# Minibinder design against a RelE/ParE family toxin

The target was a type II toxin-antitoxin system RelE/ParE family toxin from an unclassified Alteromonas.

Target sequence: MRLISAKTIKDWGRSQAEKYVLLLHETLLQIANNPDIGRNRPELFEKAKSFPAQKHIVYYWQSESGIEIARILHQRMDSFSAFE

Starting binder sequence: MSIEEEIEEFKKRAKELKKLFGGNVVYAKLMEITEEEAEKVAELFKKAGLPSIAEKKGEDKKILFADYENDYYYIIAKRNGKFYLSMIFLALSQ

Predicted structure:
């Protein structure tokens, strides 16, 4: 069974990708205003935190020059897929 | 490190993360920047020919510059009198 769809951001077209990027920008600003709102995630690495954003979980940390987010897109049937 | 070097370091990290995880990466970085830096990077992206979308709401402004071919998105924003650069890599090639 393919739980991961070929319907990704590529299926969104440019308009949807722009919307997602703008929402992620707003999430970054929210974290910058209050960096401690996320849940500590030391099992990933020291200083890692997570914060729910829209239908996803954002993993973030503070670096010397800013706030960095890394999010690995992976299929989890229970969490994010309304499609399959 | 200069703002240009920060952009290049971001792209280097994005490529490393894409390689490490085999695609499917969202990587982003927000920096507070000066007004001079905001003007400089806006000119850089304009010279690179990146299509842009501008939005204004009161005194707040933002411009999204998109490099659709390489999956980079840059937002230069003014919010509450401060300037920011968001760099976003949205890699979904599988």
């Amino acid at each position: 069974m393919r739980l991961i769809s070929a319907k990704t951001i590529k299926d969104w077209g440019r308009s949807q990708a722009e919307k997602y990027v703008l929402l992620l920008h707003e999430t970054l600003l929210q974290i910058a205003n209050n960096p401690d709102i996320g849940r500590n995630r030391p099992e990933l690495f020291e200083k890692a935190k997570s914060f729910p954003a829209q239908k996803h979980i954002v993993y973030y940390w503070q670096s010397e020059s800013g706030i960095e987010i890394a999010r690995i897109l992976h299929q989890r049937m229970d969490s994010f897929s309304a499609f399959e | 490190m200069s703002i240009e070097e920060e952009i290049e370091e971001f792209k280097k990290r994005a490529k490393e993360l894409k390689k490490l995880f085999g695609g499917n990466v969202v990587y982003a970085k927000l920096m507070e920047i000066t007004e001079e830096e905001a003007e400089k990077v806006a000119e850089l992206f304009k010279k690179a020919g990146l299509p842009s979308i501008a939005e204004k709401k009161g005194e707040d402004k933002k411009i999204l510059f998109a490099d659709y071919e390489n999956d980079y998105y840059y937002i230069i924003a003014k919010r509450n009198g401060k300037f920011y650069l968001s760099m976003i890599f949205l890699a979904l090639s599988q």

All structures and effects on binding described here were computed predictions, and none was measured.

## Round 1: I75V

The replacement I75V shortened a side chain on the binder's fourth strand that lay against L22 and H25 of a target helix. The modelled variant seemed to bind about as strongly as the starting design, which remained the reference, meaning the best design so far.

V75 still touched the target's H25 but no longer reached L22, and binder L92 lost contact with target I9. Valine keeps the branched, nonpolar character of isoleucine with one carbon fewer, which was apparently enough in this setting.

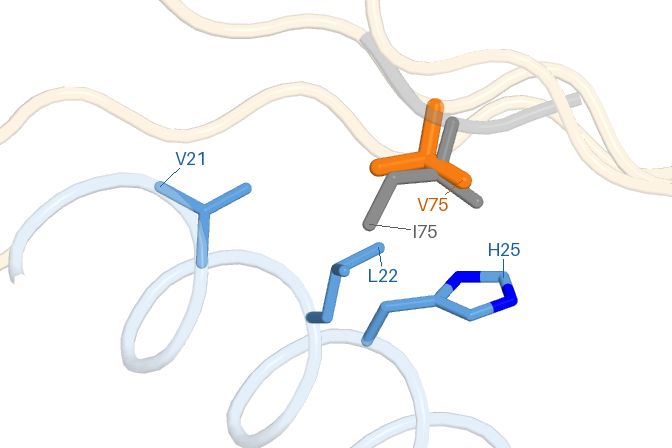
I75V beside target V21, L22 and H25, with the old side chain in gray, the new one in orange and target residues in blue. Only one of the repeated predictions is pictured each time, with dashes for its possible hydrogen bonds; the text counts only contacts that most of the models share.

## Round 2: K62H

K62, on the binder's third strand, rested against target L22 and formed a salt bridge with target E26. According to the prediction, K62H made the binder no better or worse at holding the target, and it was not kept.

Histidine retained the L22 contact but, being shorter and mostly uncharged, gave up the salt bridge. Binder I53 also left target E18, and binder L92 left target I9. The K62 salt bridge therefore looked dispensable, perhaps because binder R79 also paired with E26 in the starting design.

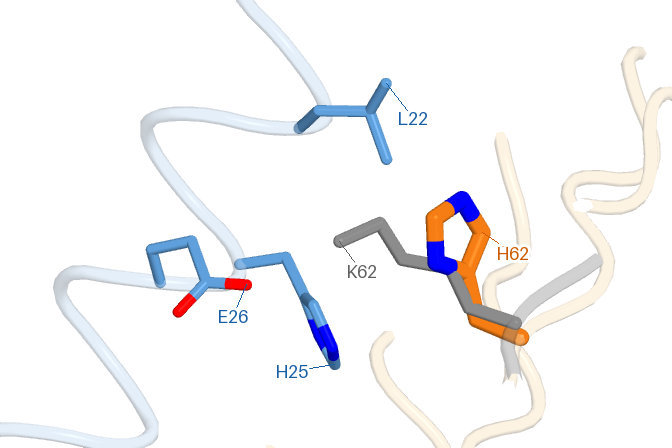
K62H with target L22, H25 and E26.

## Round 3: F89L

F89L exchanged an aromatic ring for a smaller aliphatic side chain on the binder's fifth strand, where F89 had no consistent contact with the target. The replacement left the predicted hold tighter, and this variant became the reference.

L89 did not engage the target either, but binder R13 gained a salt bridge with target E68, and binder L92 settled against target F80. Side chains alternate direction along a strand, and the neighbors I88 and L90 both faced the target, so position 89 probably pointed into the binder's own fold. Leucine may have altered the packing there enough to position other residues better.

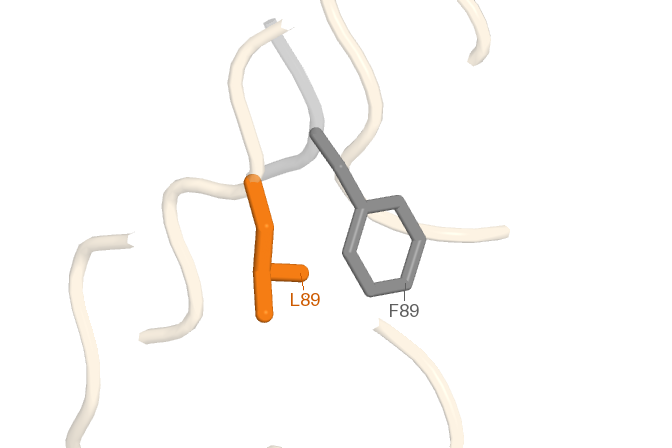
F89L, with no target residue near enough to be drawn.

## Round 4: M31I

M31, on the binder's first strand, touched S65 in a target loop. The M31I variant appeared in the model to bind about as strongly as the reference and was set aside.

Isoleucine kept the S65 contact, while binder K29 stopped packing against that serine. A small polar residue offers little nonpolar surface to cover, which may explain why a flexible methionine and a stiffer isoleucine served equally well.

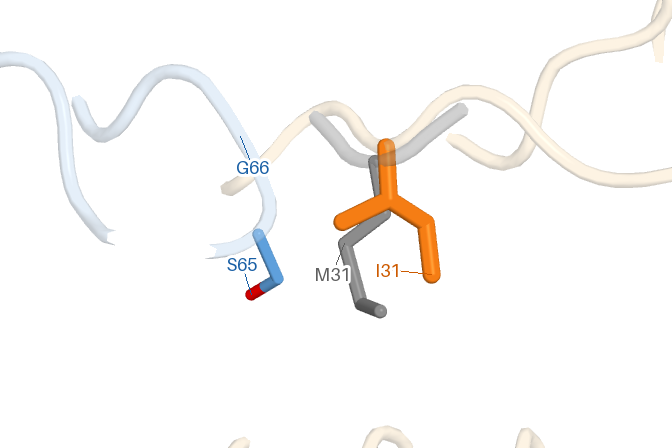
M31I with target S65 and G66.

## Round 5: I75V

I75V was next made in the design carrying F89L, where I75 still lay against target L22 and H25. According to the prediction, it made the binder worse at holding the target, so isoleucine stayed.

As in round 1, valine kept H25 and lost L22. This time binder L92 also lost its recently acquired contact with target F80. Since the local change was the same in both rounds, the different outcome probably reflected the surrounding interface more than the L22 contact alone.

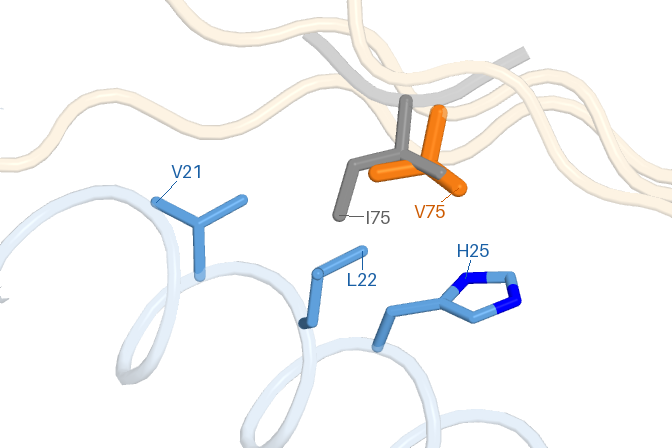
I75V with target V21, L22 and H25.

## Round 6: A28G

A28G removed a methyl group from the binder's first strand, which paired with a target strand. A28 shared a backbone hydrogen bond with target I69 and also packed against it. The replacement tightened the computed hold, making F89L/A28G the reference.

G28 preserved the hydrogen bond and lost the packing. Binder I75 gained target V21 while binder L64 left it, and binder L92 moved from target F80 to L73. Glycine usually destabilizes a strand, but here the missing methyl group or the added backbone freedom may have let the two proteins fit together more comfortably.

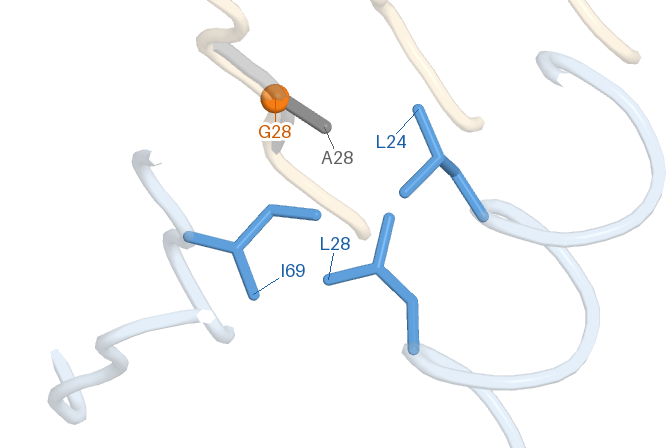
A28G with target L24, L28 and I69.

## Round 7: R13K

R13, on the binder's first helix, formed a salt bridge with E68 on the target's paired strand. The R13K variant seemed to bind about as strongly as the reference in the prediction, and arginine was retained.

Lysine made the same salt bridge. A positive charge on a long side chain was apparently sufficient, with no particular need for the broader guanidinium group of arginine.

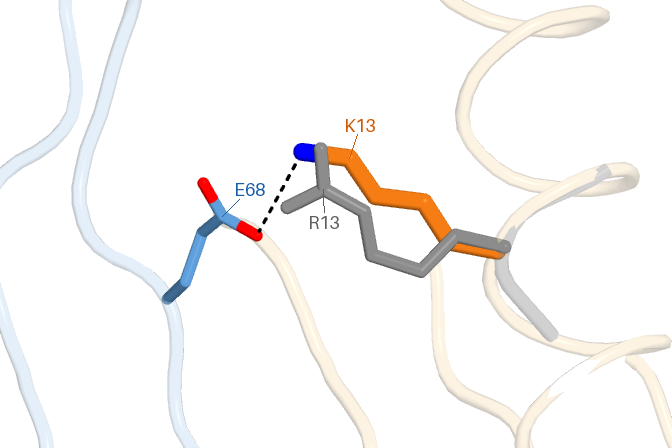
R13K with target E68.

## Round 8: K62H

K62H was applied to the F89L/A28G design, in which K62 still touched target L22 and paired with target E26. By the prediction, it made the binder neither better nor worse at holding the target and was not adopted.

Histidine again kept L22 and lost the salt bridge, while binder I88 picked up target H25. The agreement with round 2 suggested that this charge pair contributed little, as is common when water competes for both partners.

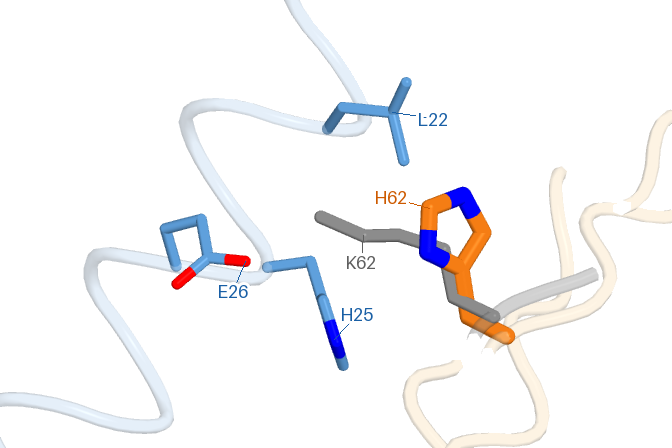
K62H with target L22, H25 and E26.

## Round 9: I75V

In the F89L/A28G design, binder I75 spanned target V21, L22 and H25. Introducing I75V left the predicted hold as it was, and the reference did not change.

Valine reached only H25, but binder L64 regained target V21 and may have compensated. Across these backgrounds, valine always covered less of the target helix and either matched isoleucine or fell behind it, making the longer side chain the safer choice.

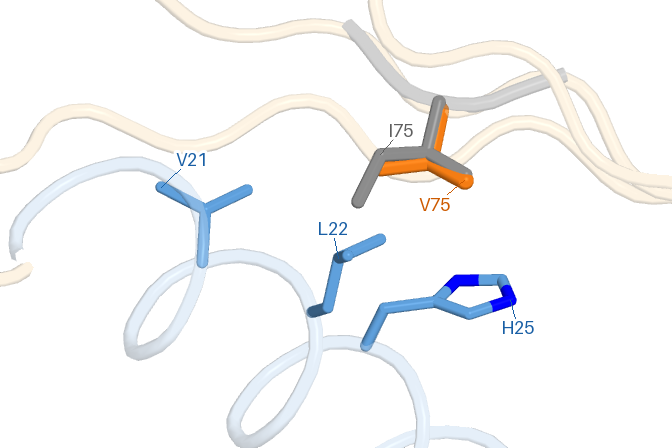
I75V with target V21, L22 and H25.

## Round 10: K29L

K29, on the binder's first strand, hydrogen-bonded to target S65 and lay against both S65 and E68. The modelled K29L variant appeared to bind about as strongly as the reference and was not carried forward.

Leucine could not make the hydrogen bond, but it packed against target S65, G66 and E68. Binder M31 lost target S65, and binder L92 lost target L73. Neither the charge nor the hydrogen bond of lysine seemed essential when another side chain covered the same surface.

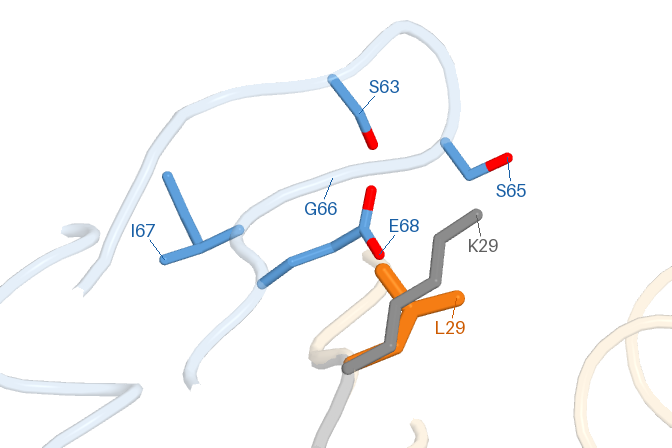
K29L with target S63, S65, G66, I67 and E68.

## Round 11: Y73M

Y73, on the binder's fourth strand, rested on target V21. According to the prediction, Y73M left the binder no better or worse at holding the target, so tyrosine stayed.

The flexible methionine spread along the target helix, touching A17 and E18 as well as V21. The position evidently did not require an aromatic ring, and the wider reach brought no computed advantage.

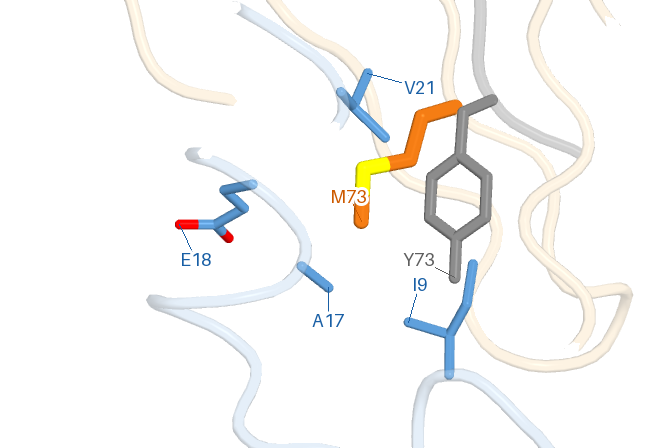
Y73M with target I9, A17, E18 and V21.

## Round 12: V25Y

V25Y placed a large aromatic residue on the binder's first strand, where V25 had packed against target I72. The computed hold on the target was unchanged, and valine was kept.

Y25 only grazed target R71, I72 and L73, and binder L92 lost its contact with L73. There seemed to be room for the ring, but no pocket in which its extra surface could be buried.

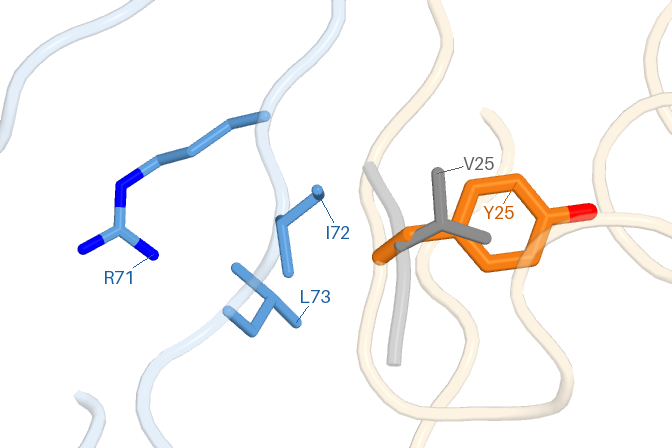
V25Y with target R71, I72 and L73.

## Round 13: I53D

I53, on the binder's second strand, made only marginal contact with target E18. The I53D variant seemed, as modelled, to bind about as strongly as the reference and was not retained.

Aspartate had no lasting contact with the target, while binder Y73 gained one with E18. A negative charge near a glutamate could be repulsive, but this short side chain probably stayed too far away to matter.

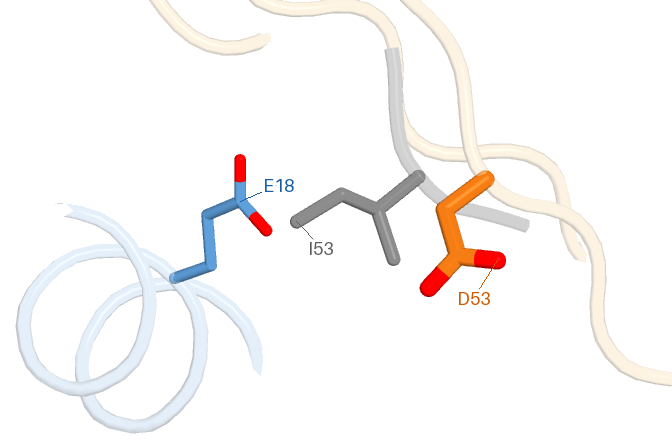
I53D with target E18.

## Round 14: E6R

E6R reversed a charge on the binder's first helix. E6 had hydrogen-bonded to target S65 in the starting design but only brushed it in the reference. The prediction showed the binder to be no better or worse at holding the target, and glutamate remained.

Arginine found no steady partner on the target. Binder M31 lost target S65, and binder I75 lost target L22. Tolerance of either charge suggested that position 6 lay outside the working interface.

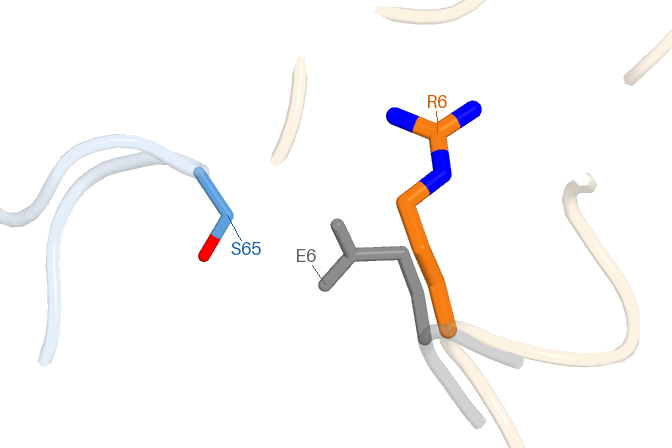
E6R with target S65.

## Round 15: K29V

K29V put a short, branched residue in place of the lysine that hydrogen-bonded to target S65 and packed against S65 and E68. It left the predicted hold looser than that of the reference and was dropped.

Valine touched only target E68. Binder M31 lost target S65 and binder L92 lost target L73, but both losses had also occurred with K29L, which likewise lacked the charge and hydrogen bond. The likelier cause was reach, since lysine and leucine extended to the S65 loop and valine did not.

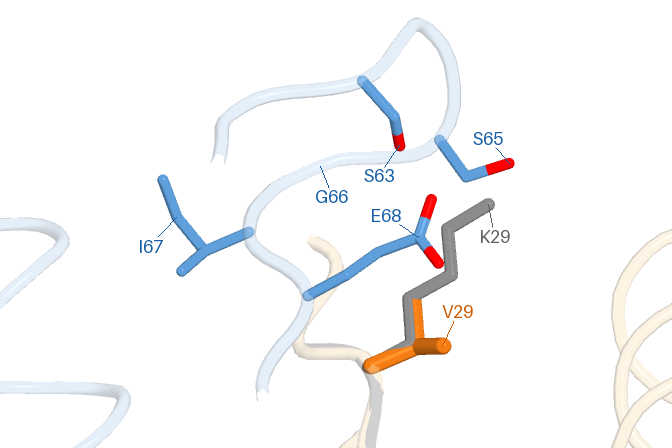
K29V with target S63, S65, G66, I67 and E68.

## Round 16: L20K

L20, on the binder's first helix, lightly touched A82 near the target's C-terminus. The L20K variant appeared in the prediction to bind more strongly than the reference, and F89L/A28G/L20K took its place.

Lysine only skimmed target S81 and A82, and binder V26 gained packing against target R71. These contacts did not clearly explain the gain. A charged side chain may simply have suited a partly exposed position better than leucine did.

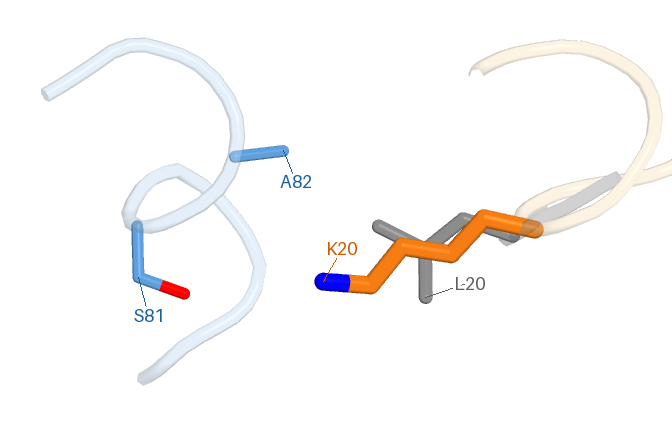
L20K with target S81 and A82.

## Round 17: V25A

V25A trimmed a first-strand residue that, in the new reference, made only light contact with target R71 and I72. According to the prediction, it made the binder far worse at holding the target, and it was not kept.

Alanine had no steady contact with the target. Binder V26 gained target I72, but on the binder's first helix L17 lost target F83, and F21 lost target I72 and S79. Position 25 may therefore have supported that helix against the target. Valine and, in the earlier background, tyrosine both offered bulk and a preference for strands, which alanine lacks.

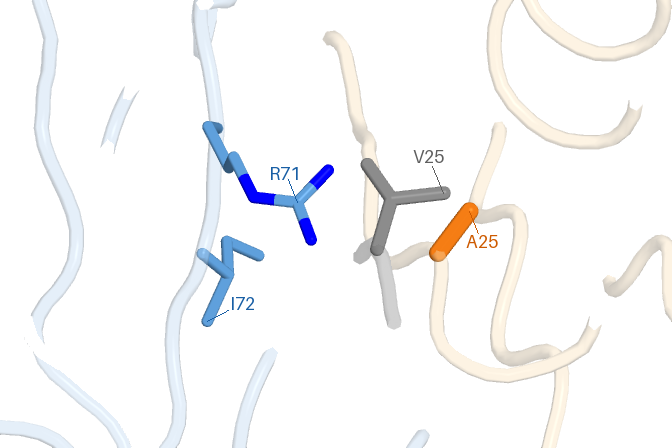
V25A with target R71 and I72.

## The resulting design

The best design overall was F89L/A28G/L20K. It was predicted to bind far better than the starting design, with a confidently modelled interface.

Final binder sequence: MSIEEEIEEFKKRAKELKKKFGGNVVYGKLMEITEEEAEKVAELFKKAGLPSIAEKKGEDKKILFADYENDYYYIIAKRNGKFYLSMILLALSQ

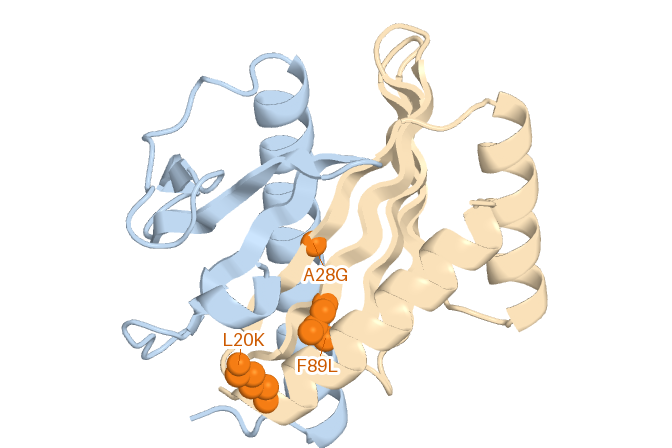
The final complex, with the target in pale blue, the binder in pale orange and the side chains that differ from the start as orange spheres.

## What the predictions favored for this target

The predictions favored a binder that extended the target's sheet, with binder N24, V26, G28 and L30 forming backbone hydrogen bonds to target L73, R71, I69 and I67, respectively. Along this strand, glycine was preferred to alanine at position 28. Position 25 called for bulk, from valine or tyrosine, and position 29 for enough length to reach target S65, from lysine or leucine.

The binder's sheet covered a target helix with largely nonpolar side chains. Binder Y73, I75, I88 and L90 gathered around target V21, while L30 and Y84 met target L29. Isoleucine was the more dependable residue at 75, and methionine could stand in at 73. Binder Y68 and S86 added hydrogen bonds to target E18 and H25, although their contributions were not tested.

On the binder's first helix, L17 and F21 packed against the target's C-terminal helix, and either arginine or lysine at 13 paired with target E68. Lysine at 20 and leucine at 89 were favored despite little or no direct contact. The replacements tried at binder positions 6, 31, 53 and 62 made little difference. The predictions argued most strongly against alanine at 25, then against valine at 29 and, less consistently, valine at 75.